# Substitutions in a minibinder against a DUF2093 protein

The target was a DUF2093 domain-containing protein from Pseudomonadota.

Target sequence: MADIQGLAVLHYDTPHFDVVRPGQFVLCAVSGARIDLEDLKYWSAEFQEAYRGPEEATRSFLEHRGAGFR

Starting binder sequence: SPNRKFIFSIEELVPYLRMTARKLRRFGLSRADAEEAMEGVLTRLFEIAVEIFDRAPPSEAKREIERAFNEGLDDIIREAVREVRRARAAR

The two are predicted to dock like this:
Amino acid sequence: MADIQGLAVLHYDTPHFDVVRPGQFVLCAVSGARIDLEDLKYWSAEFQEAYRGPEEATRSFLEHRGAGFR
Amino acid sequence: SPNRKFIFSIEELVPYLRMTARKLRRFGLSRADAEEAMEGVLTRLFEIAVEIFDRAPPSEAKREIERAFNEGLDDIIREAVREVRRARAAR
């Protein structure tokens, strides 16, 4: 059950993000999990994505740039 | 080119990933295990970068991250290989 009123819109930069529309959380781009803003530590300015953890950040990085890299 | 932040800059991570790929060849891993180890290394590099950015000013954080990567990469690779071998043995 998604709480639209609680969903924030952020602009991701490095090392900070800016709040475009206030809210309590964002969603992980990989898992769909809720990430409270105070717990948000992993994001990509390049892809404008948030991640719940380092494993999800890794997966997104490799999906975007890892093909053929190895 | 503008001043780029380190934490998710592709250009800053590519040398470490290439170095990792070369070093992983020396462990005698299957291709699947080497790929899994590479994922573990990258995940650990993201963790380290975020941990440093959480506690240091941006001007210090970049230097500390580069130092941590340069000084710690061999240990990070060995731990990633150990984790892959442990996971395989547990299957």

All structures and binding effects were computed rather than measured, and may be mistaken.

1. T43M was made in the starting binder, the first template. Thr43, in the binder's second helix, lay against target Pro54 and Glu55 and hydrogen-bonded to Thr58. The substitution was predicted to hurt binding. The mutant could not be placed reliably on the target, possibly because methionine is longer and lacks the hydrogen-bonding hydroxyl.

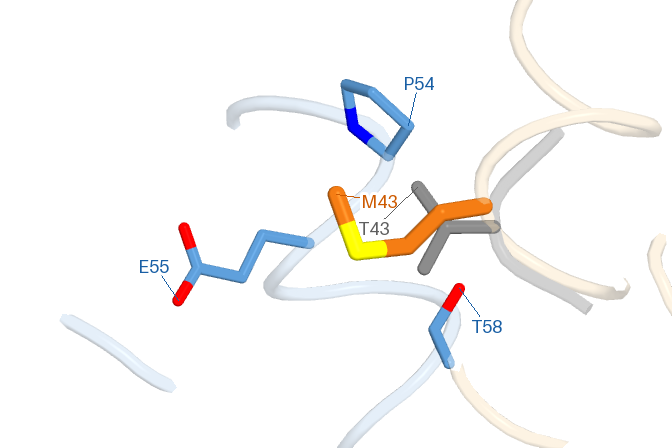
T43M beside target Pro54, Glu55 and Thr58, with the old side chain gray, the new one orange and target residues blue. These views use one predicted model apiece and draw its polar contacts as dashes; the text counts only contacts that most of the models share.

2. L42Y replaced the neighboring leucine, which nestled against target Thr58, Phe61 and Leu62. Computed affinity turned out lower. No dependable bound structure emerged, though a rigid aromatic ring may simply have been too bulky for the site.

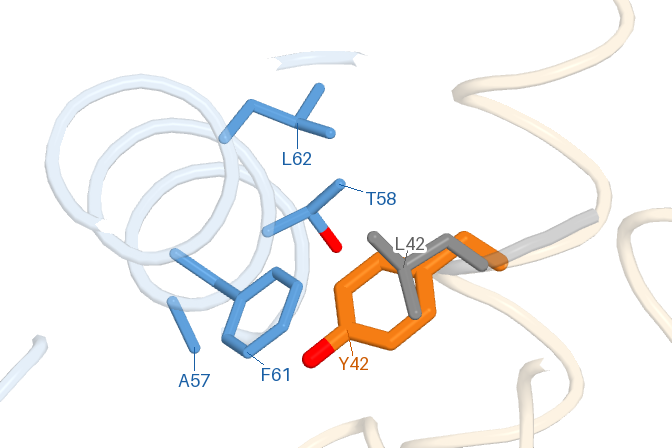
L42Y with target Thr58, Phe61 and Leu62.

3. R18W altered a first-helix arginine that had no lasting contact with the target. The mutant was modelled as an about equally tight partner. Tryptophan reached target Phe69, and binder Glu39 formed a salt bridge with target Arg59, but binder Phe53 left target Pro15. These exchanges apparently brought no net gain, and the template stayed as it was.

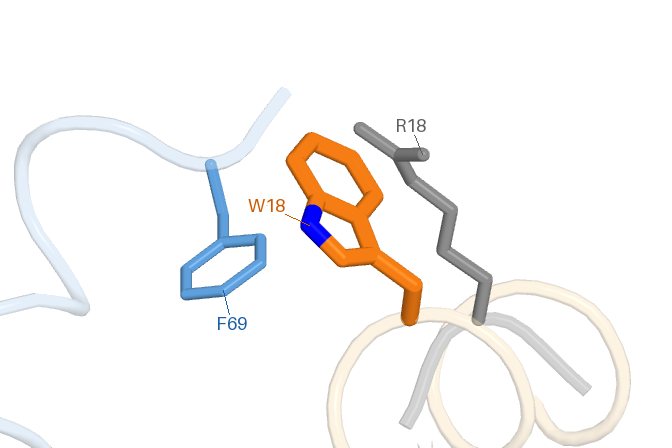
R18W with target Phe69.

4. L17Q changed a first-helix leucine that rested on target Phe61 and Phe69. Predicted binding improved greatly, and the mutant became the template. Glutamine still touched target Phe61, met Ala67 and hydrogen-bonded to the backbone of Gly66 and Ala67. The binder also shifted, bringing its Ile10 against target Tyr51 and into a backbone hydrogen bond with target Trp43. The amide probably satisfied loop backbone groups as leucine could not, although the shift may have supplied part of the gain.

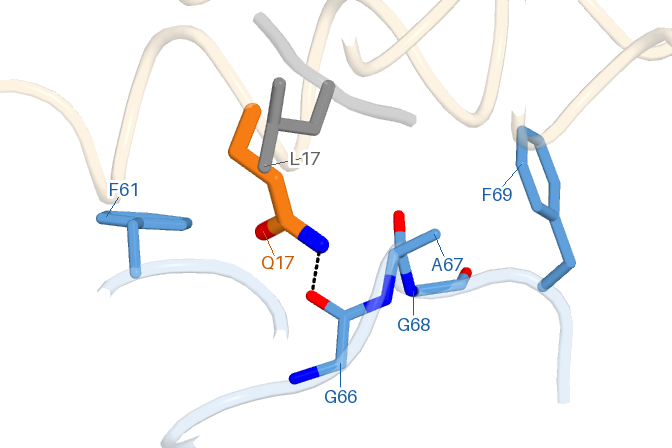
L17Q with target Phe61, Gly66, Ala67 and Phe69.

5. R25D reversed the charge of a first-helix residue hydrogen-bonded to the backbone of target Arg70. It seemed not to matter for predicted binding and was not kept. Aspartate made no persistent contact, but binder Arg31 took up a bond to the same backbone, perhaps compensating.

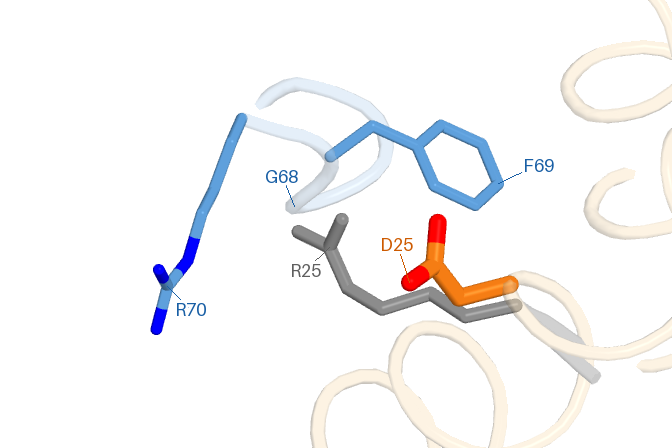
R25D with target Gly68, Phe69 and Arg70.

6. V50M lengthened a second-helix side chain lying against target Lys41 and Tyr42. Modelled affinity fell below that of the template. Methionine touched the same residues, so the contacts did not explain the loss; crowding was one possibility.

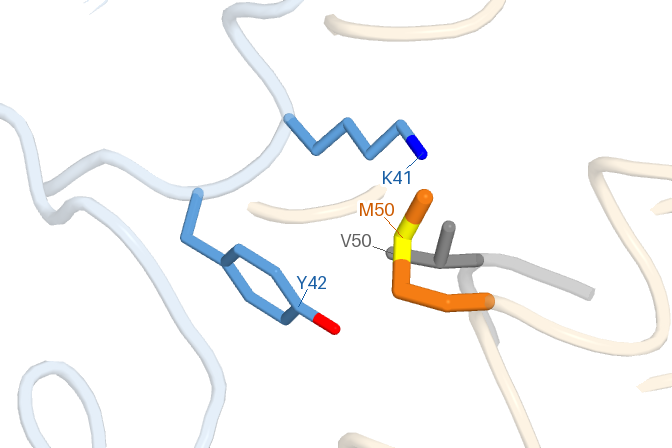
V50M with target Lys41 and Tyr42.

7. A21E replaced a first-helix alanine in contact with target Gly68 and Phe69. The target was predicted to find this mutant a looser partner. Glutamate retained those neighbors, but binder Gln17 and Met38 no longer packed against target Ala67, and new hydrogen bonds elsewhere did not offset the change. A carboxylate probably suited this largely nonpolar stretch of loop poorly.

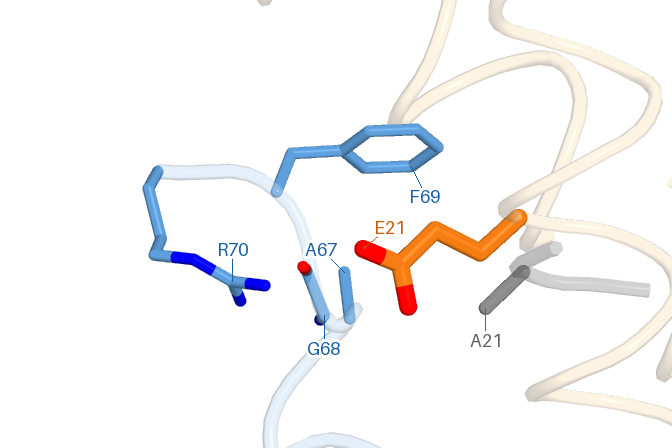
A21E with target Ala67, Gly68, Phe69 and Arg70.

8. A21V changed the same alanine, beside target Gly68 and Phe69, to a branched residue. Computed binding was about level with the template, which retained alanine. Valine touched the same residues, and binder Gln17 again lost its packing with target Ala67. That loss alone was therefore unlikely to explain the glutamate result, leaving charge or length as likelier causes.

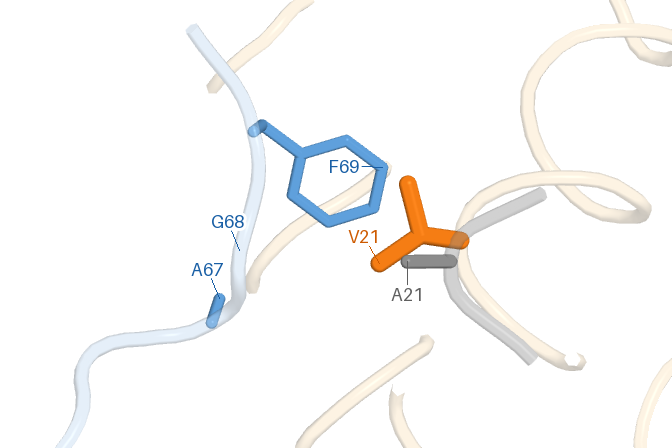
A21V with target Ala67, Gly68 and Phe69.

9. Q17E put an acid in place of the binder amide that touched target Phe61 and Ala67 and bonded to the backbone of Gly66 and Ala67. In the prediction, this hurt binding. Glutamate stayed on target Phe61 but bonded to the Gly68 backbone instead, and binder Met38 lost target Ala67. Glutamate has nearly the shape of glutamine but, like leucine, offers no side-chain hydrogen-bond donor, suggesting that the loop preferred a neutral donor.

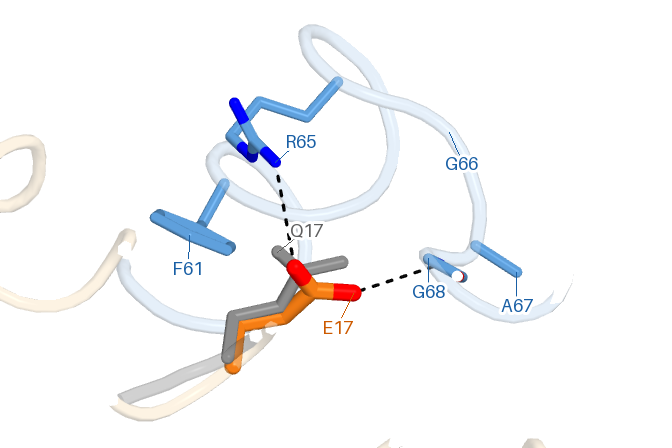
Q17E with target Phe61, Gly66, Ala67 and Gly68.

10. L42P returned to the second-helix leucine seated on target Thr58, Phe61 and Leu62. Predicted affinity came out far lower. Proline did not reach target Leu62, while binder Glu39 and Phe46 lost target Thr58 and Pro54, respectively. Lacking a backbone NH, proline probably distorted the helix as well. Together with the tyrosine mutant, this pointed to a need for an aliphatic, helix-forming residue.

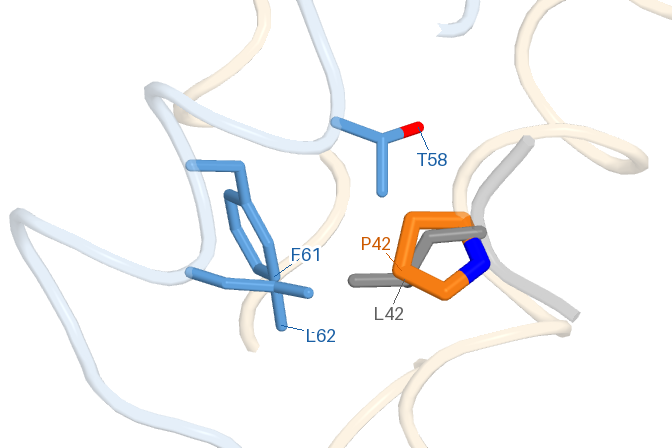
L42P with target Thr58, Phe61 and Leu62.

11. L13R introduced a charge where a first-helix leucine leaned on target Phe61. The mutant was modelled as a looser partner. Arginine only grazed the ring, and its charged tip was presumably hard to accommodate in a hydrophobic contact.

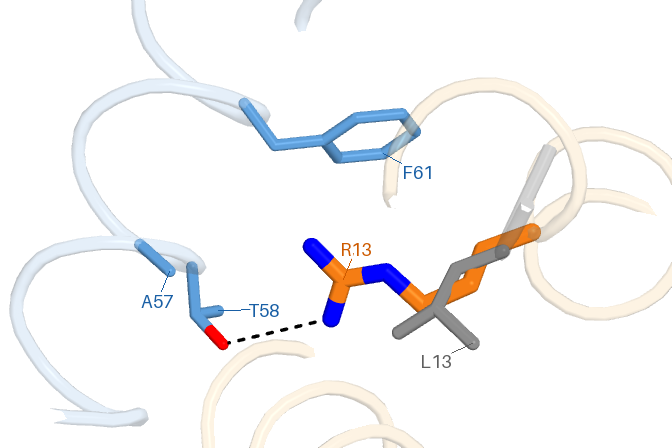
L13R with target Ala57, Thr58 and Phe61.

12. D54E extended a second-helix aspartate that formed a salt bridge with target Lys41. Expected binding was essentially unchanged, and the template kept aspartate. Glutamate made only marginal contact with the lysine, which suggested that the bridge contributed little.

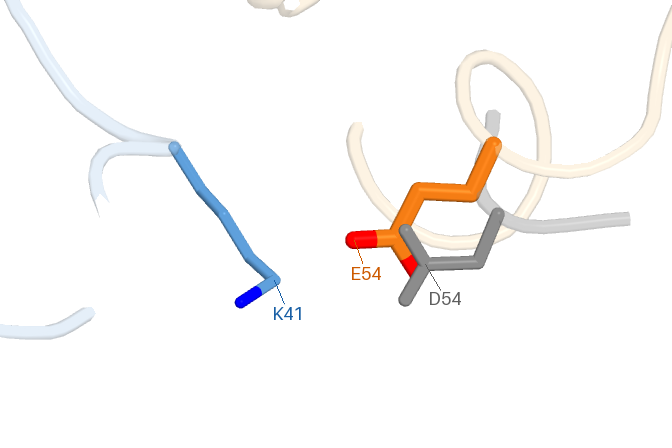
D54E with target Lys41.

13. V50G removed the binder side chain that lay against target Lys41 and Tyr42. The substitution was predicted to help binding and joined L17Q in the template. Glycine scarcely met either residue, but binder Phe46 gained a backbone hydrogen bond with target Tyr42, while binder Ala21 and Glu39 lost some packing. Since methionine had done worse than valine, less bulk here probably let the helix settle closer to the target strand, despite glycine's usual cost to helix stability.

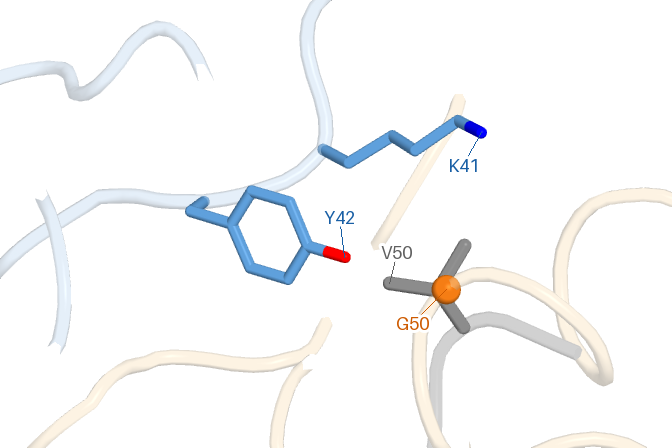
V50G with target Lys41 and Tyr42.

14. L13M exchanged the first-helix leucine on target Phe61 for an unbranched side chain. Computed affinity turned out about the same, and leucine was retained. Methionine preserved the ring contact. Set beside the arginine mutant, this implied that nonpolar character mattered more than exact shape.

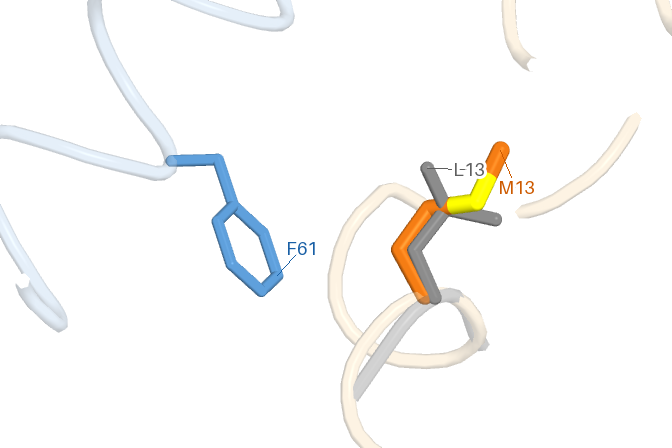
L13M with target Phe61.

15. I7G removed a side chain in the binder's N-terminal loop that only brushed target Pro15 and Trp43. The mutant was predicted to be a tighter partner and became the template. Gly7 formed a backbone-to-backbone hydrogen bond with target Pro15, as did binder Lys5 with target Phe17. Binder Arg4 gained a salt bridge with target Asp18, and binder Phe6 met target His16. Glycine's small size and conformational freedom probably allowed the two chains to lie side by side.

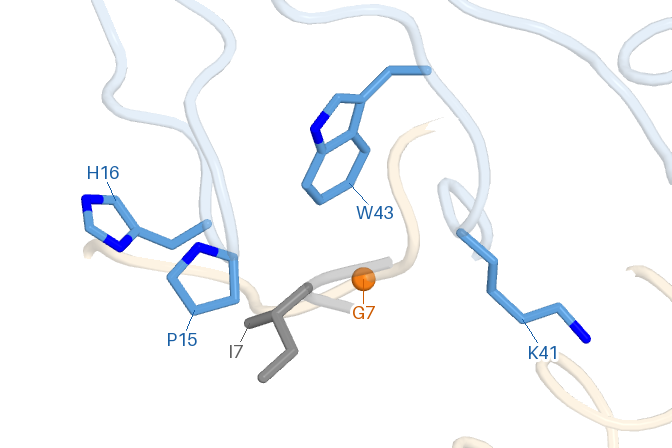
I7G with target Pro15, His16 and Trp43.

16. E12Y replaced a first-helix glutamate in contact with target Thr14. Modelled binding was about equal to the template's, and the substitution was not carried forward. Tyrosine found no stable partner, and binder Ser9 moved its hydrogen bond from target Thr14 to the backbone of target Ala45. The glutamate contact thus appeared dispensable.

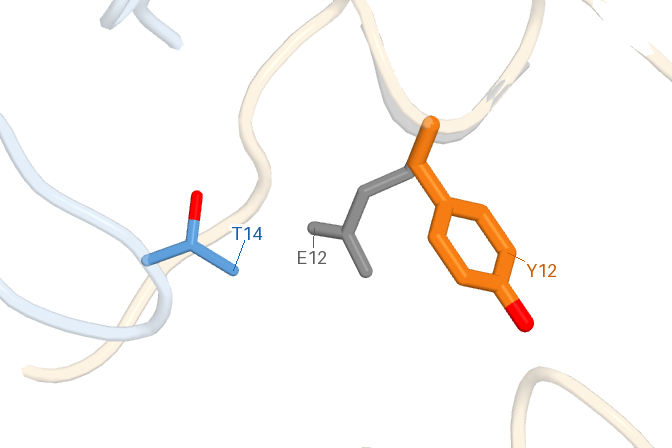
E12Y with target Thr14.

17. F6Y added a hydroxyl to the binder loop phenylalanine that rested on target Pro15 and His16. It seemed to make no difference to predicted binding, and the template stood. Tyrosine kept the same contacts, so the shared ring probably provided the packing.

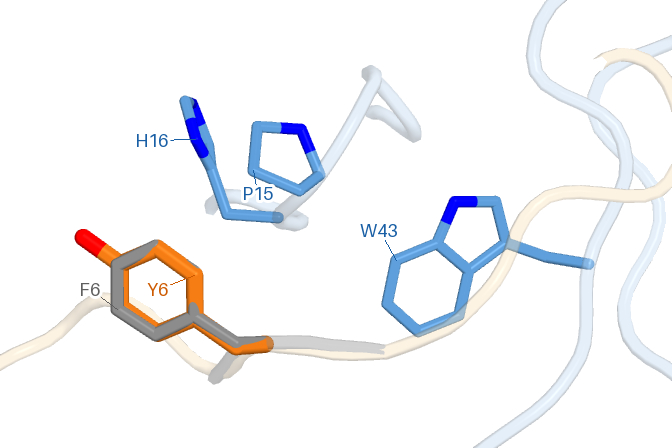
F6Y with target Pro15, His16 and Trp43.

The best design overall carried L17Q, V50G and I7G, and was predicted to bind far better than the starting binder.

Final binder sequence: SPNRKFGFSIEELVPYQRMTARKLRRFGLSRADAEEAMEGVLTRLFEIAGEIFDRAPPSEAKREIERAFNEGLDDIIREAVREVRRARAAR

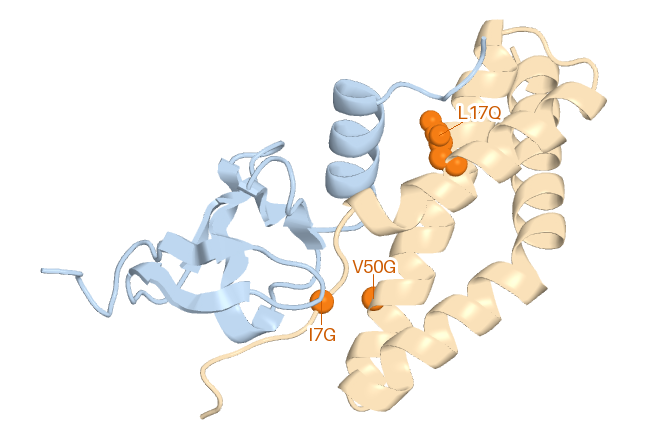
The whole final complex, with the target pale blue, the binder pale orange and the side chains that differ from the start as orange spheres.

The predictions favored a nonpolar core against the target helix bearing Thr58, Phe61 and Leu62. On the binder, this meant leucine at position 42 and leucine or methionine at 13, with Thr43 hydrogen-bonding alongside. Binder Ile10 and Phe46 also lay in this core, though neither was varied. Around it, the predictions favored hydrogen bonds involving backbone: a neutral amide at binder position 17 for the target's Gly66–Ala67 loop, and glycine at 7 and 50, apparently to let the chains approach.

Binder positions 6, 12, 18, 25 and 54 tolerated the substitutions tried, and position 21 accepted either alanine or valine. The predictions disfavored arginine at 13, glutamate at 17 or 21, tyrosine or especially proline at 42, and the longer methionine at 43 or 50.